Mutational analysis of a minibinder against a bacterial isochorismatase family protein

The target was a bacterial isochorismatase family protein with the sequence: MTTENTQLVILDIQGKLSQIVYKSEEVLHNSRILIEGSKLLELPIIWVEQMPDKLGTTHPVIAEILEGKTSVKKSSFSAWSNAEFRKELRANNCKHVLLIGIETHICIYQTALDLLAEGYEVSVIADAVSSRTESNKLIGLTMLRDAGATLLSTEAALFALLRTAEHPQFKEIARLVK

The starting minibinder had the sequence: QNDDDEQAEIFYDIYYLLYGFMQLYYKYGISEEEKQSVFDEAKELISRLSEEYRESMYDIIYYMIEQFNDEDLEELI

Here is the predicted structure of the unmutated complex.
Amino acid sequence: MTTENTQLVILDIQGKLSQIVYKSEEVLHNSRILIEGSKLLELPIIWVEQMPDKLGTTHPVIAEILEGKTSVKKSSFSAWSNAEFRKELRANNCKHVLLIGIETHICIYQTALDLLAEGYEVSVIADAVSSRTESNKLIGLTMLRDAGATLLSTEAALFALLRTAEHPQFKEIARLVK
Amino acid sequence: QNDDDEQAEIFYDIYYLLYGFMQLYYKYGISEEEKQSVFDEAKELISRLSEEYRESMYDIIYYMIEQFNDEDLEELI
Repeated sequence: MTTENTQLVILDIQGKLSQIVYKSEEVLHNSRILIEGSKLLELPIIWVEQMPDKLGTTHPVIAEILEGKTSVKKSSFSAWSNAEFRKELRANNCKHVLLIGIETHICIYQTALDLLAEGYEVSVIADAVSSRTESNKLIGLTMLRDAGATLLSTEAALFALLRTAEHPQFKEIARLVK
Repeated sequence: QNDDDEQAEIFYDIYYLLYGFMQLYYKYGISEEEKQSVFDEAKELISRLSEEYRESMYDIIYYMIEQFNDEDLEELI
């Protein structure tokens, strides 16, 4: 996993659901850190929303740091089923995919399965995903690991991308995660 | 509020149950008996929604009627 071969995918952090998932404040906090860190590291970012005209738009604390981007709008649970998503993902030409969003055991899980089947390397950021219950989050994380995804924390992912304290962005990334 | 959070839980239970089932039904040809069982469960859950959440659910059901070309979904409205 390097800054040159890694892209970030943000799934469905929307409406009332983004407020009622298990440890929702932690998910929002870590998602924001990872998005800002990804911008500093110049990772491609794909912003995905599930039927936002029906289920509500992306939570404001996330949407505000995605200013200037347009979301991919899907009706499927897996983002891979959406043609615009596949086109953007392929165009980024990054083999490694970081996944954040909700719900861990539904949209995250099904998207990760499709990406793994297509030959992508998938890392799920365990402190930036959740489900409406702790049980479904833990089941989802177990299924993801068993399917061949890597589980990382937000801090672990950013530091793996940095590789050394000599990276030009080290101090800024360290400030984000403090 | 706790009441609104409970309503949202019911809403998402219906959404994933019904929309998830309809995608599988048309992909794998699941039985009419299973379809009716899912619709009966969805009706029960819809009856527990407040007016605001019920109207949002009907909006999704209308979308599904068009997407799947399935008029049987009208029984949920």

All structures and effects on binding described here were computed, not measured.

(1) E9R/S37D/Y53D was predicted to impair binding relative to the starting design, the initial baseline. The mutant could not be placed reliably on the target. Binder E9, on helix 1, had formed a salt bridge with target R132, so arginine plausibly turned attraction into repulsion. The other two positions had made little or no contact.

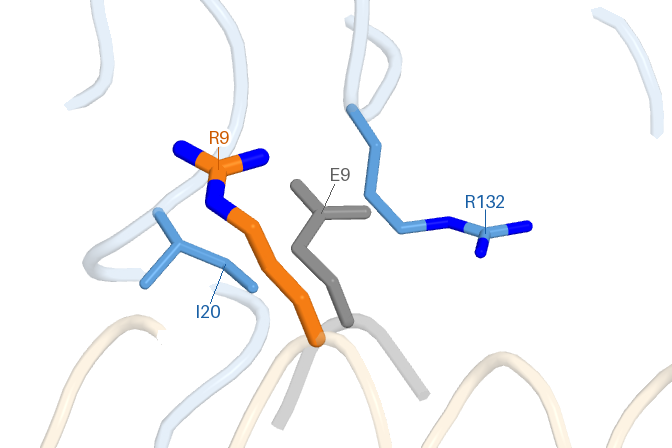
Binder E9R near target I20 and R132, with the old side chain gray, the new orange and target residues blue. Each close-up shows one of several predicted models, with close polar atoms joined by dashes; a bond that most other predictions lack is treated as absent in the text.

(2) E9D/Y15H/Y53E sharply decreased predicted affinity, leaving the binding mode uncertain. Binder Y15 had hydrogen-bonded to target Q50 and rested against L55 and F77. The smaller histidine may not have spanned that site, although the other mutations could also have contributed.

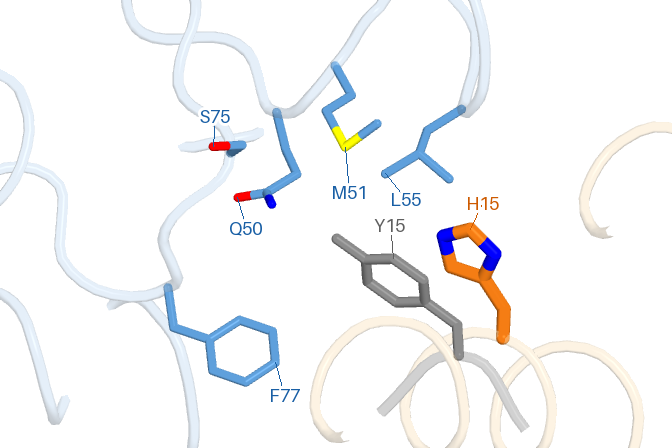
Binder Y15H among target Q50, L55 and F77.

(3) With E9N/Y16F/Y19Q, the modelled interaction became stronger, and this mutant became the baseline. Binder N9 replaced the salt bridge to target R132 with side-chain and backbone hydrogen bonds. Binder F16 gave up a hydrogen bond to target E103 but stayed against F77 and I106, nonpolar partners suited to phenylalanine. Binder Q19 preserved the bond to the target S75 backbone. No single mutation could be credited.

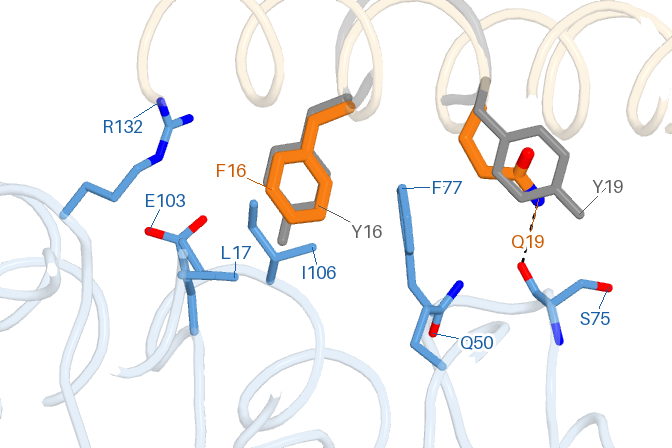
Binder Y16F and Y19Q with target S75, F77, E103 and I106.

(4) N9Y/Y12L/Y15R/Q19V was predicted to destabilize the complex severely, and no dependable arrangement emerged. Binder Y12 and Q19 had hydrogen-bonded to the target backbone at L17 and S75, which leucine and valine side chains cannot do. Binder R15 also brought charge to a position that had faced nonpolar target M51 and L55.

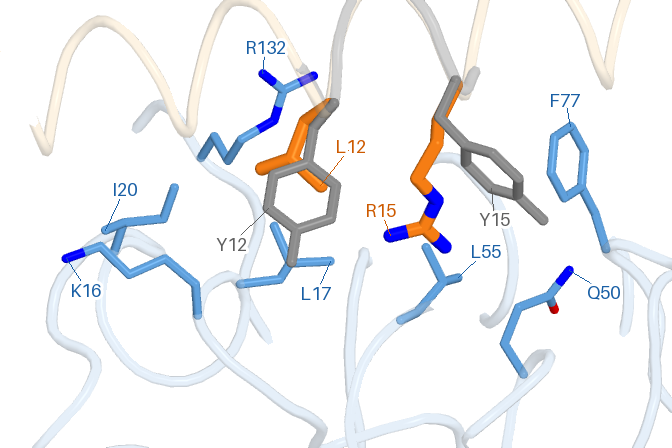
Binder Y15R and Y12L, overlaid on the earlier pose, near target L17, Q50 and L55.

(5) D5E/Q23V/D59V/Y63H made the modelled interaction much weaker. On helix 3, binder D59 had paired with target K54, while binder Y63 lay against target M51 and K54. On helix 1, binder D5 had paired with target K16. The mutant's placement was uncertain, so the loss could not be traced to one contact.

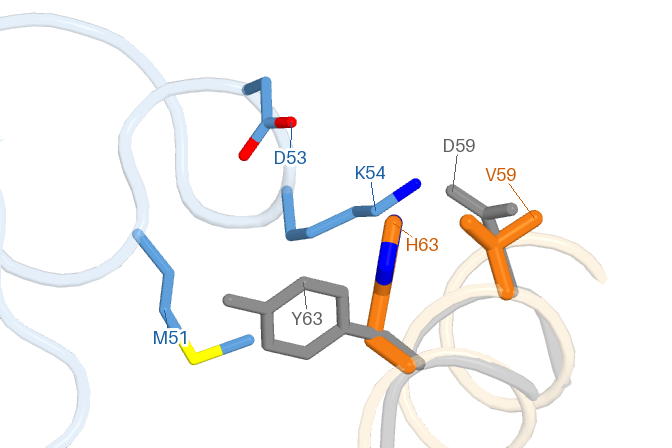
Binder Y63H and D59V, overlaid on the earlier pose, beside target M51, D53 and K54.

(6) D13F/Y15W/Q67N was predicted to diminish binding greatly and gave no trustworthy complex. Phenylalanine could not maintain the salt bridge from binder D13 to target R132. Tryptophan may have fitted poorly beside target Q50, and the shorter binder N67 may have fallen short of target S75.

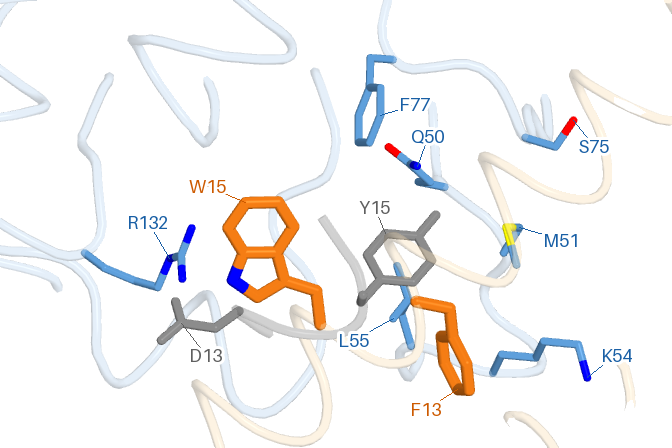
Binder Y15W and D13F with target Q50, L55 and R132.

(7) Predicted affinity fell steeply with N9D/F11D/F16V/Y53E, whose orientation on the target was unresolved. Binder F11 had covered target L55, and binder F16 had met target F77 and I106. Exchanging these rings for a carboxylate and a small branched side chain probably removed useful hydrophobic packing.

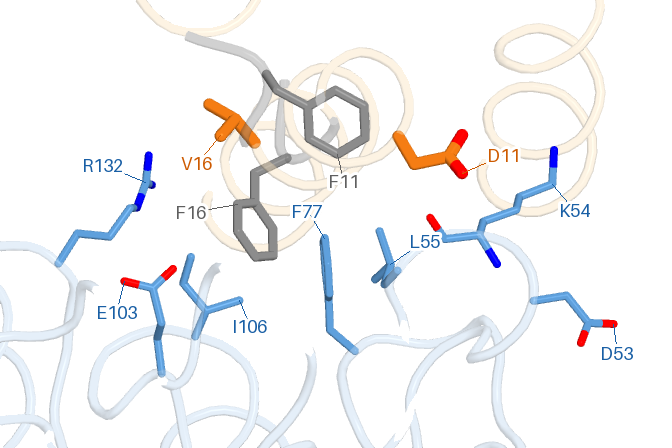
Binder F16V and F11D near target L55, F77 and I106.

(8) F11Y/F16M/Q19I was predicted to impair binding badly, with no well-defined fit. Isoleucine could not reproduce the hydrogen bond from binder Q19 to target S75, and flexible methionine may have been a poor substitute for a ring beside target F77.

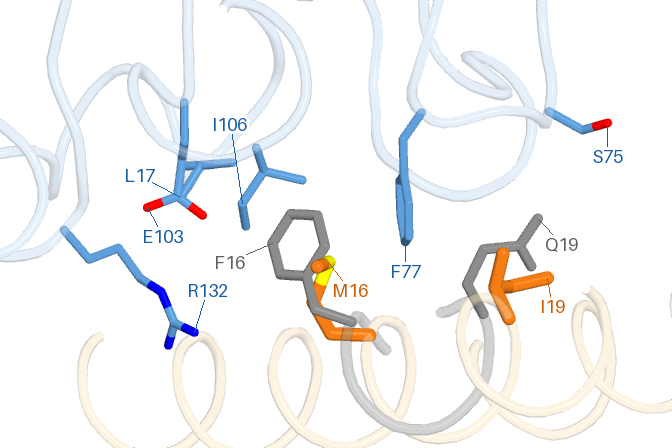
Binder F16M and Q19I beside target S75, F77 and I106.

(9) For F16W/G20W/Y53Q, the modelled interaction was far weaker, and the binder's position became uncertain. Binder F16 already lay against target F77, which binder G20 grazed. Two tryptophans one helical turn apart may have overcrowded this patch.

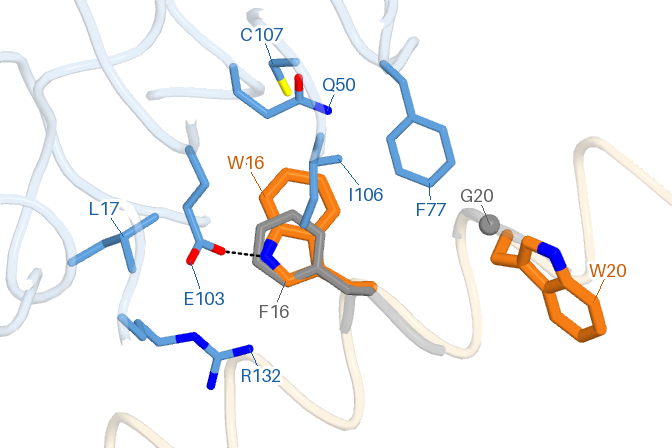
Binder F16W and G20W with target F77, E103 and I106.

(10) A8L/D13S/Y63K caused a large decrease in predicted affinity and yielded no reliable geometry. Each mutation offered a possible cause: leucine added bulk where binder A8 met target K16, serine removed the charge facing target R132, and lysine put a like charge near target K54.

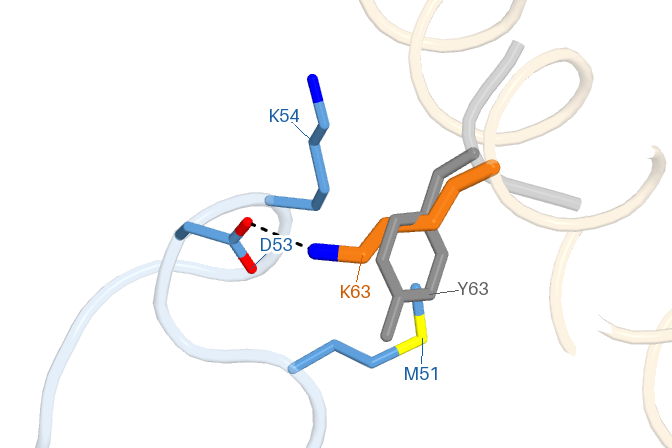
Binder Y63K near target M51, D53 and K54.

(11) Q1E/G20F/Q23Y/Y63I was predicted to destabilize the complex greatly. Binder F20 gained packing against target F77, and binder I63 retained contact with target M51 and K54. However, binder Y23 found no stable partner, and binder Y12 lost contact with target K16. These modest changes did not readily explain so large a loss.

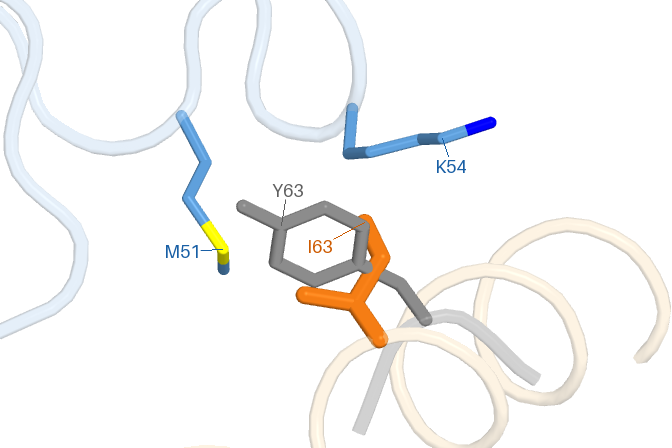
Binder Y63I beside target M51 and K54.

(12) Q23E/S37A/M57I/N69G was predicted to boost binding, and all four mutations were carried forward. Binder Q23 had only brushed the target loop from S75 to F77, whereas E23 lay against F77 and hydrogen-bonded to its backbone. A carboxylate is a good acceptor for a backbone amide, making this a plausible source of the gain, although the three mutations without target contacts may have helped indirectly.

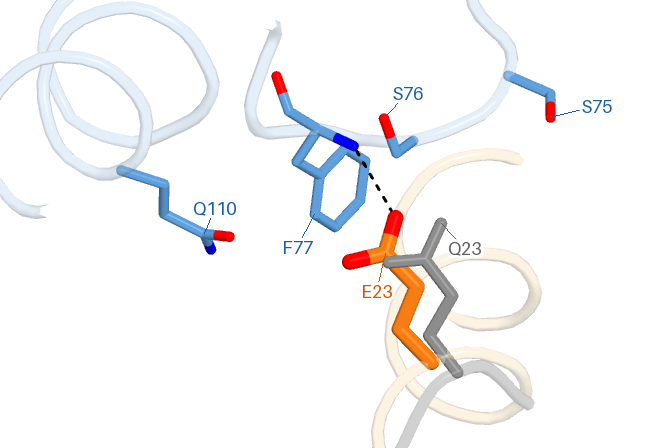
Binder Q23E with target S75, S76, F77 and Q110.

(13) A8S/F11N/E23Y left the modelled interaction much weaker than the new baseline, without a credible docked arrangement. Polar residues replaced the nonpolar binder side chains touching target K16 and L55, and the carboxylate that engaged target F77 was removed. Any of these losses could have mattered.

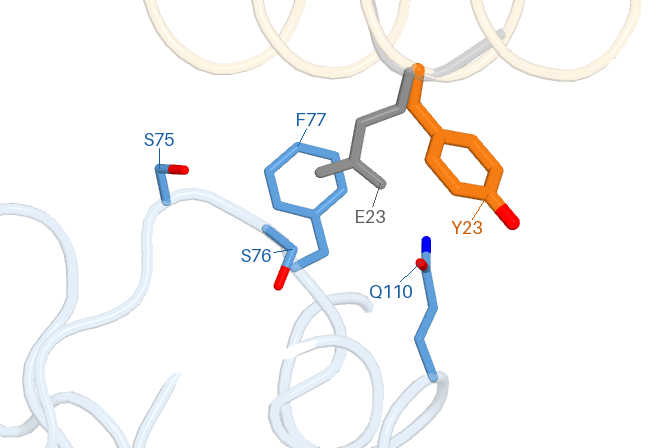
Binder E23Y, overlaid on the earlier pose, near target S75, S76 and F77.

(14) Q1H/N9D/Y28R/F39I left predicted affinity essentially unchanged and was not retained. Binder D9 kept the backbone hydrogen bond to target R132 and formed a salt bridge with it, while the other mutated positions made no lasting contact. Aspartate and asparagine thus appeared similarly acceptable here.

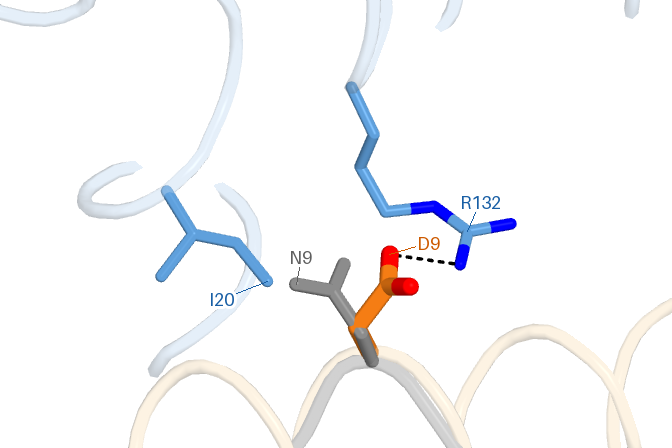
Binder N9D beside target I20 and R132.

(15) S56G/Y63S/I77L was predicted neither to improve nor to impair binding, so the baseline stood. Binder S63 largely withdrew from target M51 and K54, binder D59 lost its salt bridge to K54, and binder D5 left target I20. A hydrogen bond gained between binder Q67 and target S75 may have compensated.

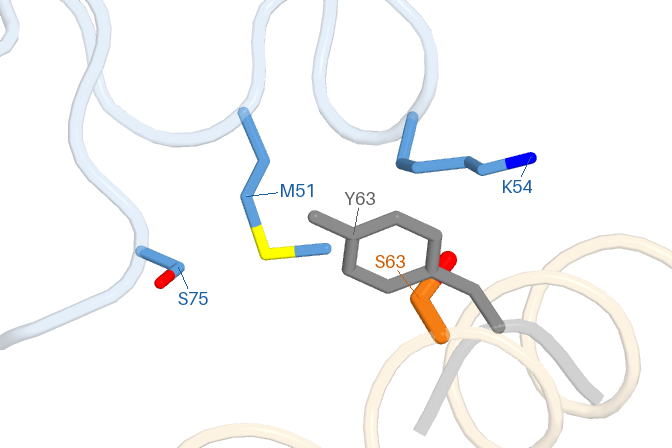
Binder Y63S with target M51, K54 and S75.

(16) Predicted affinity increased with F21A/Y28R/Y63A, which became the baseline. Binder A63 scarcely reached target M51 and K54, and binder D59 parted from K54, but binder Q67 now nestled against target S75, hydrogen-bonding to both its side chain and backbone. Removing the bulky tyrosine may have let helix 3 settle toward that loop. Binder A21 and R28 lacked stable target contacts, though indirect effects remained possible.

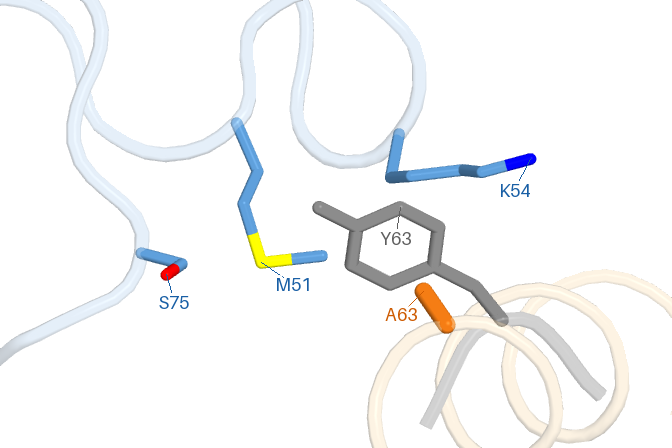
Binder Y63A near target M51, K54 and S75.

(17) N9Y/F16Y/Q67E was predicted to diminish binding. Binder Y9 added contacts with target I20, and binder Y16 restored the hydrogen bond to target E103. However, binder E67, lacking glutamine's amide donor, kept only the side-chain bond to target S75, and binder Y12 lost contact with target K16. These losses, or the cost of burying polar groups, may have outweighed the gains.

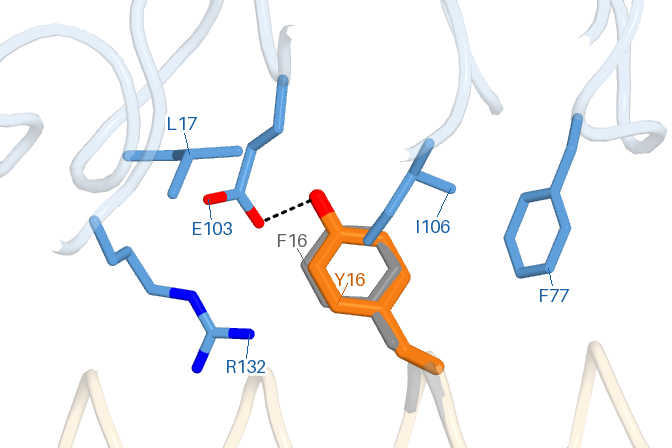
Binder F16Y among target F77, E103, I106 and R132.

(18) Y15I/A63M/Q67N weakened the modelled interaction drastically. Binder I15 lost the hydrogen bond to target Q50 and only skimmed L55, binder N67 hardly reached target S75, and binder F16 no longer lay against target E103. Renewed packing of binder M63 against target M51 and K54 apparently could not compensate.

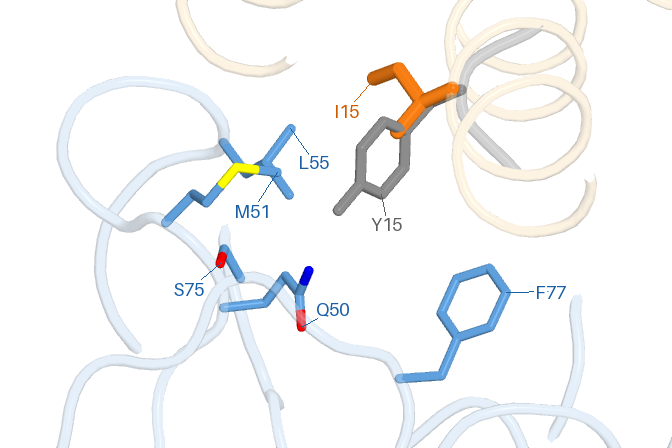
Binder Y15I with target Q50, M51 and L55.

The best design was mutant 16, which carried E9N/Y16F/Y19Q/F21A/Q23E/Y28R/S37A/M57I/Y63A/N69G and had far higher predicted affinity than the starting design. Its sequence was: QNDDDEQANIFYDIYFLLQGAMELYYKRGISEEEKQAVFDEAKELISRLSEEYRESIYDIIYAMIEQFGDEDLEELI

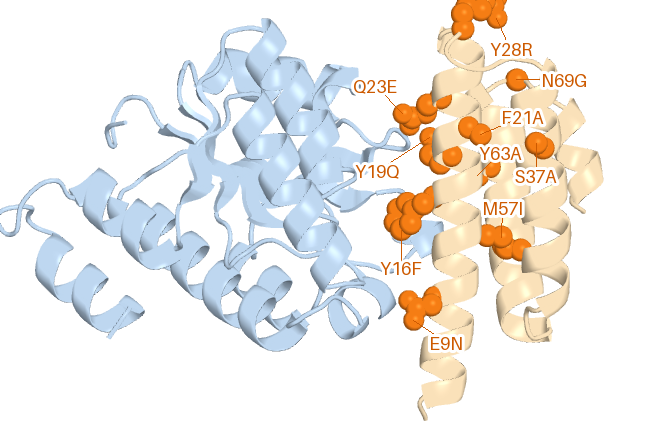
The final complex, with the target pale blue, the binder pale orange and side chains differing from the start as orange spheres.

Overall, the predictions favored an aromatic core on binder helix 1: F11 against target L55, Y12 against target L17 and I20, Y15 bonded to target Q50, and F16 against target F77 and I106. Around it they favored acidic binder D4 and D5 and a small A8 beside target K16, and an acidic binder D13 with asparagine or aspartate at position 9 beside target R132. The target loop from S75 to F77 was best served by the long polar side chains of binder Q19, E23 and Q67. On helix 3, binder I60 covered target K54 and L55, while alanine sufficed at position 63.

The predictions disfavored mutants that removed the core rings, put tryptophan at binder positions 15 or 16, enlarged G20, shortened Q67, made position 19 aliphatic, or set a positive charge against target R132. Because mutations were always made in groups, these preferences for individual positions remained inferences.